# A nanobody against a bacterial TorD-like protein

A lysine on the helical face of this bacterial TorD-like protein lies between two phenylalanines of the starting nanobody, one from CDR1 and one from CDR2. CDR3 lies nearby, along the target's first helix. All structures and binding effects described here are computed, and none has been measured.

Target sequence: MNAKNRAQMYAFLSKMFATALDEKLIKELQSDQAILELVMEEHKEWFETTPLLELEEALNVDFNSLFVMHSLPIESSILEDKEEVLVGLQNPVMQFYFEHGYELTLSKSELLAPDHLSFECAFMQNLILKKEMDAQRAFLQKHLLNWAPIYLLSMMEMAQTPFYKGLCTLGAEFIIADYEGLC

Starting nanobody: QVQLQESGGGLVQAGGSLRLSCAASGTISLFDIMGWYRQAPGKEREFVATIIFEPFINYADSVKGRFTISRDNAKNTVYLQMNSLKPEDTAVYYCAVQRFLGRRRLDGPDYWGQGTQVTVSS

Structure prediction before any mutation:
Amino acid sequence: MNAKNRAQMYAFLSKMFATALDEKLIKELQSDQAILELVMEEHKEWFETTPLLELEEALNVDFNSLFVMHSLPIESSILEDKEEVLVGLQNPVMQFYFEHGYELTLSKSELLAPDHLSFECAFMQNLILKKEMDAQRAFLQKHLLNWAPIYLLSMMEMAQTPFYKGLCTLGAEFIIADYEGLC
Amino acid sequence: QVQLQESGGGLVQAGGSLRLSCAASGTISLFDIMGWYRQAPGKEREFVATIIFEPFINYADSVKGRFTISRDNAKNTVYLQMNSLKPEDTAVYYCAVQRFLGRRRLDGPDYWGQGTQVTVSS
């Protein structure tokens, strides 16, 4: 996969795991065959034909059940090492961001921590655009690859919608394949 | 198939402002990259700005802080607000689209507009 496609995939994953899908994004996805094929393949008909209100409810329930109530997609929470759960520059992920000029603002978007999956994916996208190849390998090895694929495969097993089952599978497979392509 | 049409170019004095628009025909994915490139006489085409959606916006160092890219998905349109214009910003500005997971082997846009001239007089 070339650098532009890698960067686009990380931007996609960052967006998809940041918050539940709102009505506007769901409508846009209903008309986006490339995204639906990527995430759902043979199940895209469910997304295309389910009434919008029912679709939004199913997706929101699944997102909240998986990524809010069951287990937040936060590296430090998954690894359960409280000494590594630090705020600011004491967090190893924040040190990585600072060293590469990546500015992180914890917004009102409910991403709770700098080592949330959405931020780690956004950082990878930034490193790819800057052509920071050594940093890409190091960040994957030390952080993103270390927890995210295992976490996502666990969420895939519990997902109730074809969308989040497919998204979790795609995310796990992509992160693994991306690291292998860099080695 | 995507076709791109730029508008909003023109002549402006240094320190002035212009707003470029680019309307896309055909289907645009939410995750397609929309952007602006420019080419001055005798130079190669260069990157100016790209957007997918916030926070996935990227600027060339030479325009950061002066130019703002934005996108209206309902209109399939990308905008470039250019403030504090300098004579060195004089160029033909091109709208471009890079497909989400496009099949091109080389980096760079899949579709290009015809360009709009921006001239900044001193």
């Amino acid at each position: 996969m070339n650098a532009k496609n890698r960067a686009q995939m990380y931007a996609f994953l960052s967006k998809m795991f940041a918050t539940a899908l709102d009505e506007k994004l769901i409508k846009e996805l209903q008309s986006d065959q490339a995204i639906l094929e990527l995430v759902m393949e043979e199940h895209k008909e469910w997304f295309e034909t389910t009434p919008l209100l029912e679709l939004e409810e199913a997706l929101n329930v699944d997102f909240n059940s998986l990524f809010v109530m069951h287990s937040l997609p936060i590296e430090s929470s998954i690894l359960e090492d409280k000494e590594e759960v630090l705020v600011g520059l004491q967090n190893p992920v924040m040190q990585f961001y600072f060293e590469h000029g990546y500015e992180l603002t914890l917004s009102k978007s409910e991403l709770l921590a700098p080592d949330h999956l959405s931020f780690e994916c956004a950082f990878m996208q930034n490193l790819i655009l800057k052509k920071e190849m050594d940093a890409q390998r190091a960040f994957l090895q030390k952080h993103l690859l270390n927890w995210a694929p295992i976490y996502l495969l666990s969420m895939m097993e519990m997902a109730q919608t074809p969308f989040y089952k497919g998204l979790c599978t795609l995310g796990a497979e992509f992160i693994i394949a991306d690291y292998e392509g860099l080695c | 198939q995507v076709q791109l049409q730029e508008s909003g170019g023109g002549l402006v004095q240094a320190g002035g402002s212009l707003r470029l628009s680019c309307a896309a025909s055909g289907t645009i994915s939410l995750f397609d990259i929309m952007g602006w490139y420019r080419q001055a006489p005798g130079k190669e085409r260069e990157f100016v700005a790209t957007i997918i959606f916030e926070p996935f916006i990227n600027y060339a160092d030479s325009v950061k802080g002066r130019f703002t890219i934005s996108r209206d998905n309902a209109k399939n349109t990308v905008y470039l607000q250019m403030n504090s214009l300098k004579p060195e910003d004089t160029a033909v500005y091109y709208c471009a689209v890079q497909r989400f997971l496009g099949r091109r082997r080389l980096d760079g846009p899949d579709y290009w507009g015809q360009g709009t001239q921006v001239t900044v007089s001193s």

Residues are numbered sequentially along each chain, without an antibody numbering scheme. Each variant is built on the best design so far, called the template, and compared with it. Every variant combines mutations, so individual effects can only be inferred.

## CDR1 and the base of CDR3

The first variant is L30S+Q98V. Binder L30 rests against target E28, while binder Q98 lies against target K4 and makes a backbone hydrogen bond to Q8. This variant is predicted to be a stronger binder and becomes the template. The pose shifts: S30 hydrogen-bonds to target K24 and E28, V98 packs against K4 and Q8, and binder F31 reaches target L25 and L29, though binder S29 loses its bond to target D32. A small hydroxyl plausibly suits the charged K24 and E28 better than leucine does.

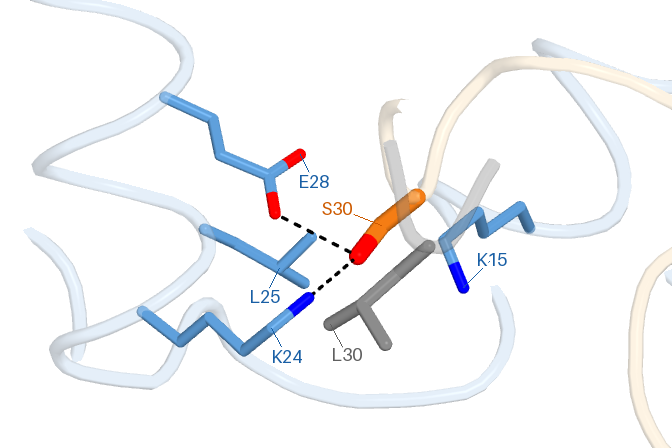
L30S beside target K15, K24, L25 and E28, with the old binder laid onto the new pose, the old side chain gray, the new one orange and target residues blue. Only one of the repeated predictions is pictured each time, with dashes for its possible hydrogen bonds; the text goes by what most predictions agree on, which may be fewer bonds.

In N58D+V98L, the valine changes along with a CDR2 asparagine that hydrogen-bonds to target Q125 and N126 and packs against L129. In the model, the pair hurts binding. D58 keeps only N126, L98 merely grazes Q8, and binder L106 and G108 lose backbone bonds to target K4. Aspartate lacks asparagine's side-chain hydrogen-bond donor, which may explain the loss of Q125.

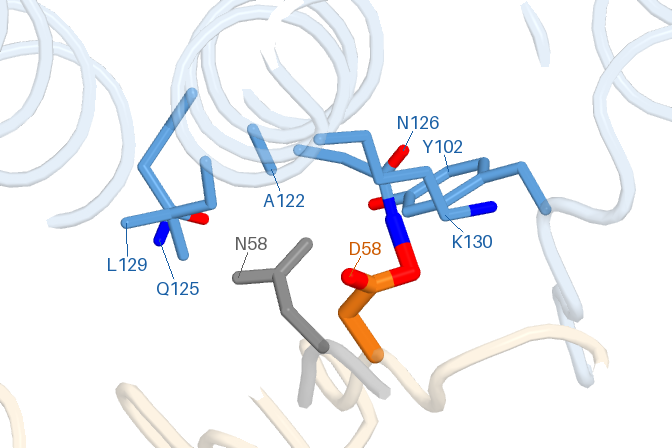
N58D among target Q125, N126 and L129.

## Around the target's N-terminus and K15

R104Y+D107S replaces two charged CDR3 residues. Binder R104 makes backbone hydrogen bonds to target N2 and N5, and D107 brushes N2, A3 and K4. Per the model, this probably impairs recognition severely. No reliable pose emerges, so contacts cannot explain the result. One or both side chains may help to shape the loop.

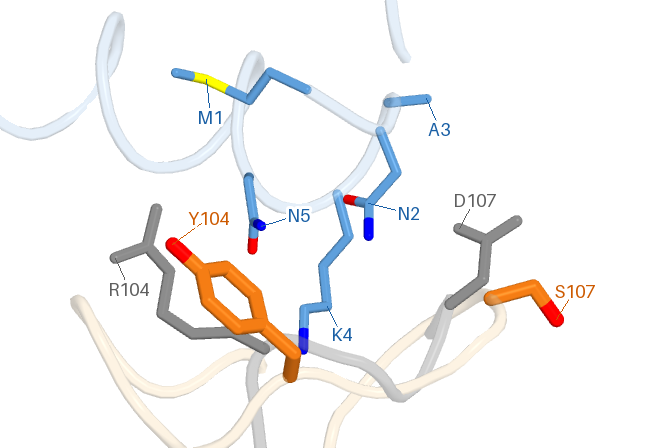
R104Y+D107S near target residues M1 to N5.

F53S+L106S shrinks two hydrophobic residues. Binder F53 lies on target K15 and A18, and L106 bonds through its backbone to target K4. Predicted affinity climbs, and this variant becomes the template. Both serines touch the target only lightly, and binder R103 and R104 lose backbone bonds, but binder I52 now meets target K15 and F56 meets S14. Removing the ring at 53 may let its neighbors settle closer.

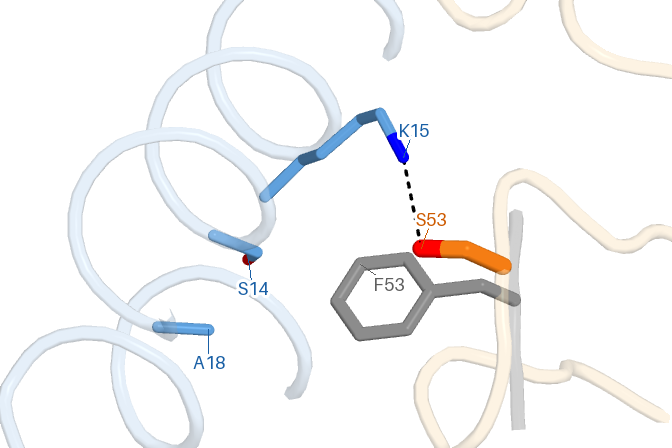
F53S beside target S14, K15 and A18.

## The CDR1 and CDR2 contact patches

S30E+V98T alters the binder serine bonded to target K24 and E28, and the valine against K4 and Q8. Grafting these onto the template loosens its predicted grip. E30 forms salt bridges with target K15 and K24 but also sits close to the like charge of E28. T98 keeps the valine's contacts and adds a backbone bond to Q8. Repulsion from E28, or the cost of stripping water from the glutamate, may outweigh the bridges.

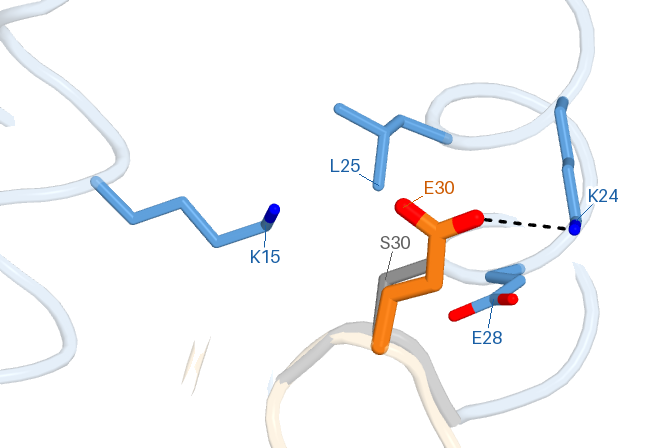
S30E among target K15, K24, L25 and E28.

F56Y+V98T pairs the same threonine with a change to binder F56, which sits in a pocket of target S14, K15, A18, L111, S118, F119 and A122. This variant is predicted to be a much weaker binder. Y56 hydrogen-bonds to S118 but otherwise touches only A18, while T98 still meets K4 and Q8. The pocket probably cannot take the added hydroxyl without displacing the ring.

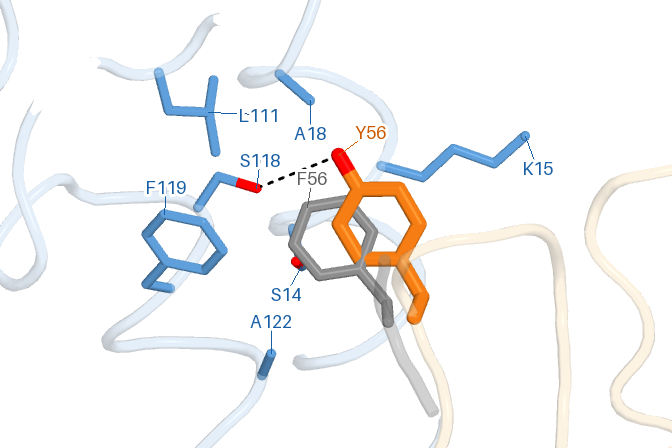
F56Y at the target pocket that includes A18, L111, S118, F119 and A122.

F31I+V98E+G108D tests binder F31, which covers target F12, K15, M16, L25, L29 and I35, along with V98 beside K4 and Q8, and G108, whose backbone bonds to K4. The combination neither helps nor hurts computed binding. I31 keeps F12, K15 and I35, E98 makes only faint contact, and D108 retains the backbone bond. Binder S29 gains a bond to target E28 as S30 loses its bond to K24. A smaller hydrophobe may suffice at 31, or added negative charge near K4 may offset the lost packing.

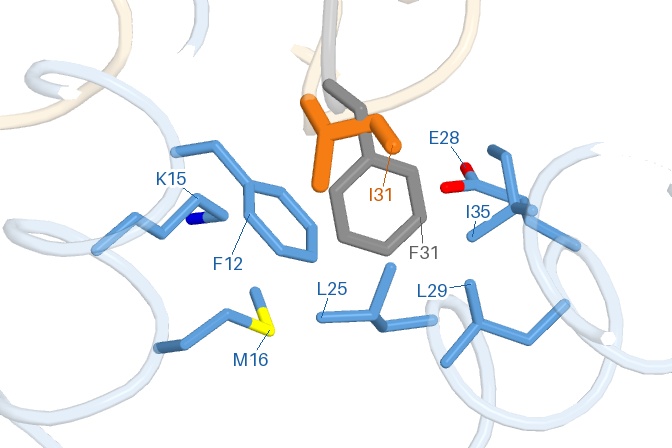
F31I against target F12, K15, M16, L25, L29 and I35.

## Along the first helix and toward Q125

R99K+G108D changes two binder residues that bond through their backbones, R99 to target Q8 and G108 to K4. Per the model, it probably leaves recognition intact, and the template stays. Both bonds persist, as suits interactions that need no particular side chain. Binder S106 and D107 gain contacts at target N2 and A3 without a net benefit.

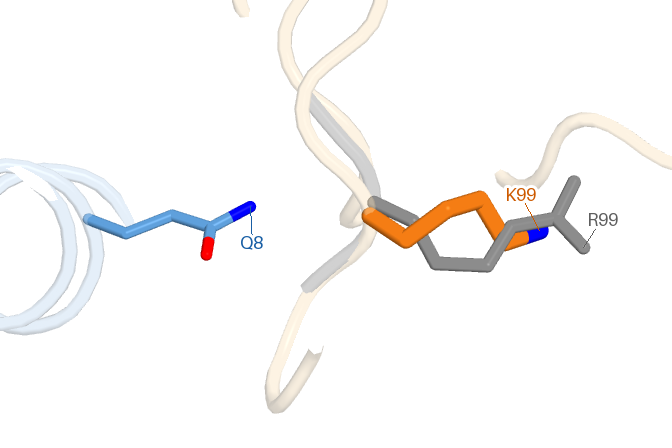
R99K beside target Q8.

I52D+N58V acts on binder I52, which packs against target A11 and K15, and on N58, bonded to Q125 and N126. Modelled affinity slips. D52 makes little contact and forms no salt bridge with K15, while V58 touches N126 and L129 but cannot hydrogen-bond through its side chain. Each position seems to receive the wrong polarity for its surroundings, though either could account for the loss.

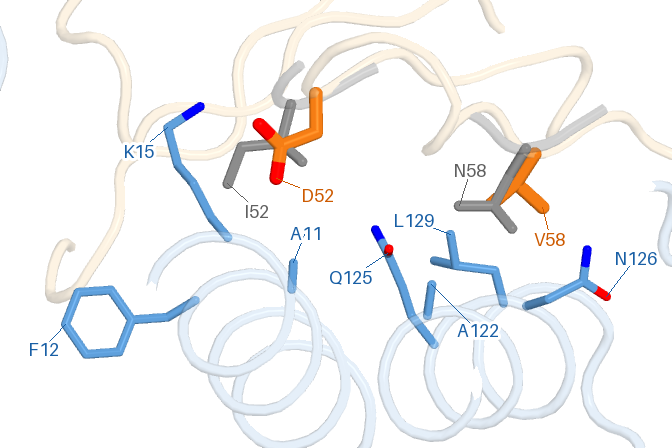
I52D+N58V with target A11, K15, Q125, N126 and L129.

N58D+Y59L revisits that asparagine together with binder Y59, which just reaches target K130. The pair greatly loosens the template's predicted grip. D58 keeps N126 and L129 but again lacks the Q125 bond, L59 has no lasting contact, and binder K64 leaves target E103. The missing amide is a recurring suspect, although the tyrosine may also support the binder's own structure.

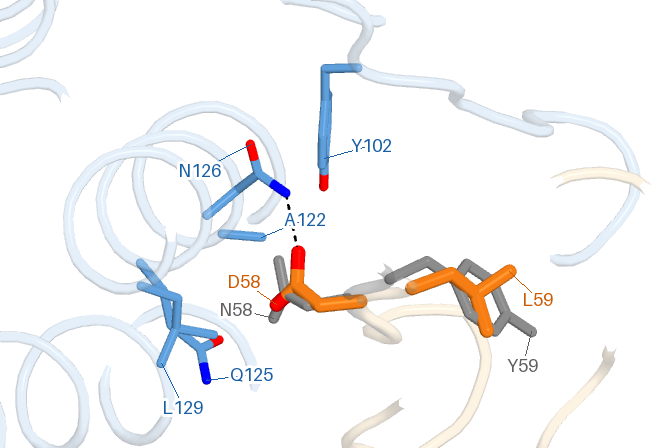
N58D from N58D+Y59L, with target Y102, Q125, N126 and L129.

S53F+F56L restores the ring at binder position 53, where serine skims target K15, and replaces the phenylalanine in the L111 and F119 pocket. The variant is computed to bind far more weakly. F53 regains K15 and A18, but L56 lies against A11, S14, A122 and Q125, away from L111 and F119. Binder I52 also loses target K15, and P55 loses S109. Leucine may be too short for the pocket, and F53 may hold the loop away from it.

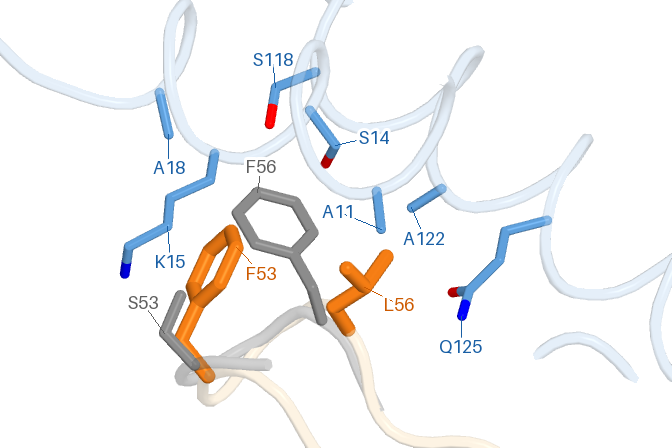
S53F+F56L with target S14, K15, A18, A122 and Q125.

N58D+V98I again changes the binder's partner for target Q125 and N126, now with one carbon added to the valine beside K4 and Q8. It hurts predicted binding badly. D58 holds only N126, whereas I98 keeps the valine's contacts and adds a backbone bond to Q8. Every variant with D58 loses the Q125 bond and fares worse, which implicates the aspartate without isolating it.

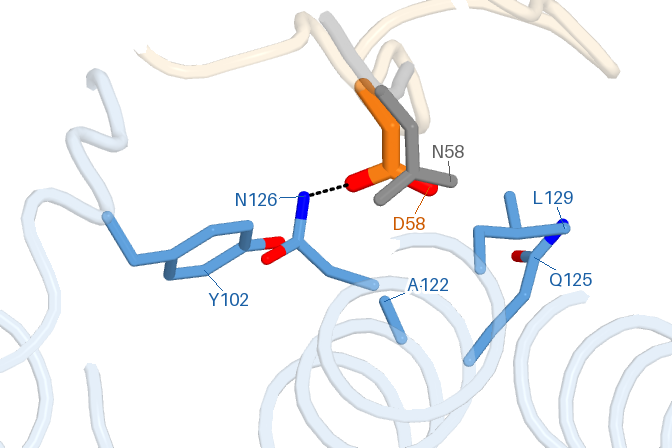
N58D from N58D+V98I, with target A122, Q125, N126 and L129.

## The CDR3 loop and its neighbors

F100E+S106R puts charges at binder F100, which packs against target Q8, M9, F12, I35 and L38, and at S106, which grazes K4. Per the model, this probably impairs recognition. E100 turns to target N5, making a backbone bond to Q8, and R106 finds no steady partner. Binder L101 moves onto Q8, M9 and F12, perhaps partly covering for the missing ring. A carboxylate is a poor match for this largely nonpolar patch.

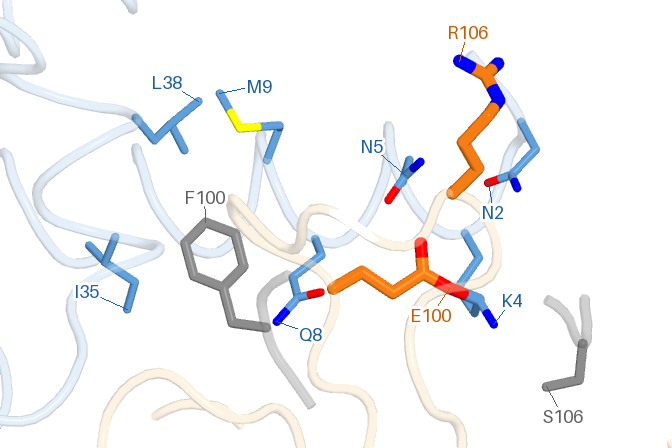
F100E+S106R with target K4, N5, Q8, M9, I35 and L38.

I33V+S106G+G108D changes binder I33, which contacts target Q8 and A11, and two residues near target K4: the lightly touching S106 and the backbone-bonded G108. Computed affinity climbs, making this the template. V33 touches only Q8, G106 makes backbone bonds to N2 and K4, and D108 keeps its K4 bond. Binder R104 also bonds to K4, and V98 takes over the Q8 bond from R99. Glycine's flexibility may let the loop fit the target's N-terminus. G108D appeared in two neutral variants, which points tentatively to the other mutations.

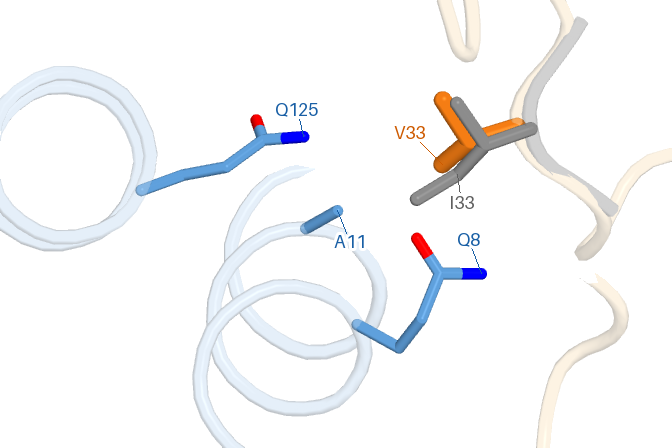
I33V with target Q8, A11 and Q125.

T50I+L101Y+P109K enlarges three binder residues. T50 is at the edge of target Q125 and L129, L101 packs against A34, I35 and L38, and P109 brushes K4. Grafting these onto the template sharply loosens its modelled grip. I50 packs against L129, but Y101 scarcely reaches A34 and I35, and K109 makes no stable contact. CDR1 also loses contacts with target Q8, K15 and K24. Tyrosine may fit the leucine's site poorly, and removing proline may unsettle CDR3.

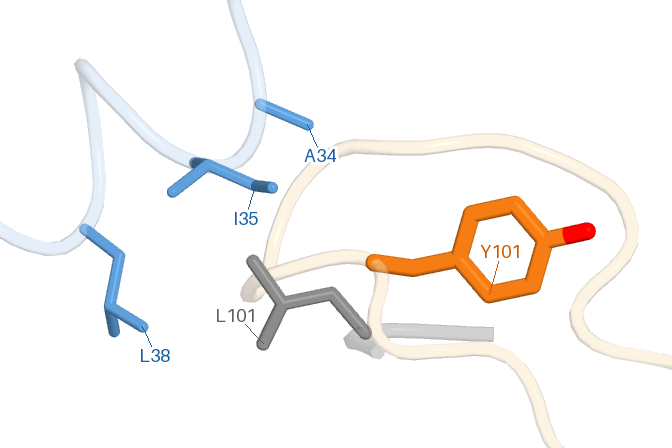
L101Y beside target A34, I35 and L38.

S30F+I57S replaces the binder serine bonded to target K24 and E28, along with I57, which lightly touches target Y102. This variant is predicted to be a far weaker binder. F30 packs against L25 and keeps the backbone bond to E28, but the side-chain hydrogen bonds are gone. S57 has no steady contact, and binder P55 leaves target S109. The result fits a preference for a small polar residue at 30, though I57S may contribute.

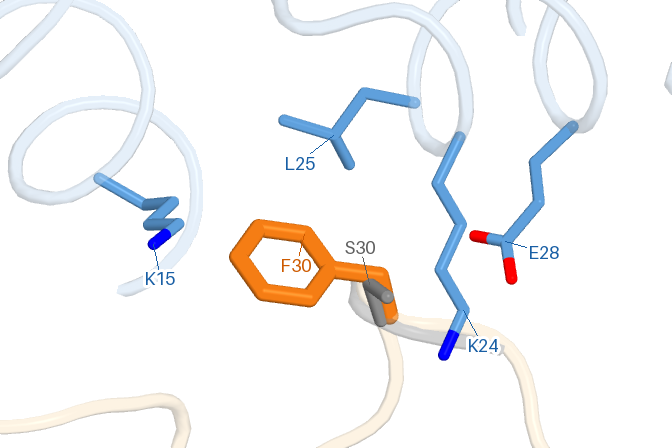
S30F among target K15, K24, L25 and E28.

## The resulting interface

The best design is the I33V+S106G+G108D variant, which differs from the start by L30S+I33V+F53S+Q98V+L106G+G108D. It is predicted to bind far better than the starting nanobody, with a confidently modelled interface. In it, binder S53 hydrogen-bonds to target K15, and binder D61 and D110 form salt bridges with target K130 and K4, respectively.

Final nanobody: QVQLQESGGGLVQAGGSLRLSCAASGTISSFDVMGWYRQAPGKEREFVATIISEPFINYADSVKGRFTISRDNAKNTVYLQMNSLKPEDTAVYYCAVVRFLGRRRGDDPDYWGQGTQVTVSS

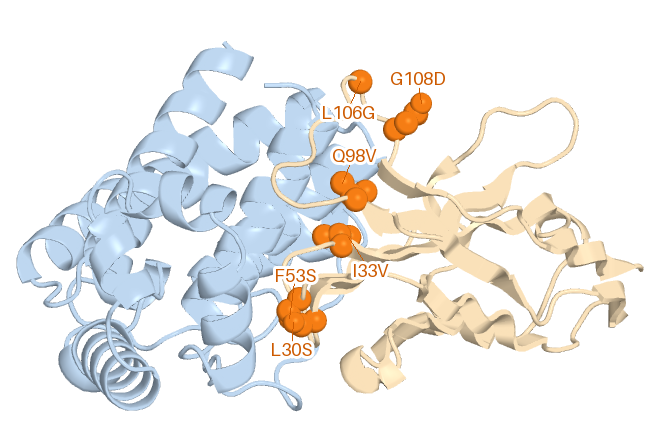
The final complex, with the target pale blue, the binder pale orange and side chains that differ from the start as orange spheres.

## What the target wants

The predictions favor hydrophobic side chains on the target's nonpolar patches. Binder F56 fills the pocket by target A18, L111 and F119, and variants with tyrosine or leucine there fare much worse. Binder F100 and L101 cover the surface around target M9, F12, I35 and L38, while binder I52 meets A11 and K15. Binder F31 spans target F12, M16 and L29, although isoleucine is tolerated in one combination.

At the polar edges, the predictions favor neutral hydrogen-bonding residues: binder S30 for target K24 and E28, and binder N58 for target Q125 and N126. They also favor compact side chains elsewhere in the binder, with serine at 53, valine at 33 and 98, and glycine at 106, where CDR3 meets target N2 and K4 largely through its backbone.

With the caveat that no mutation was tested alone, the predictions argue against acidic residues at binder positions 30, 52, 58 and 100, aromatic rings at 30, 53 and 101, and replacing R104 and D107 together.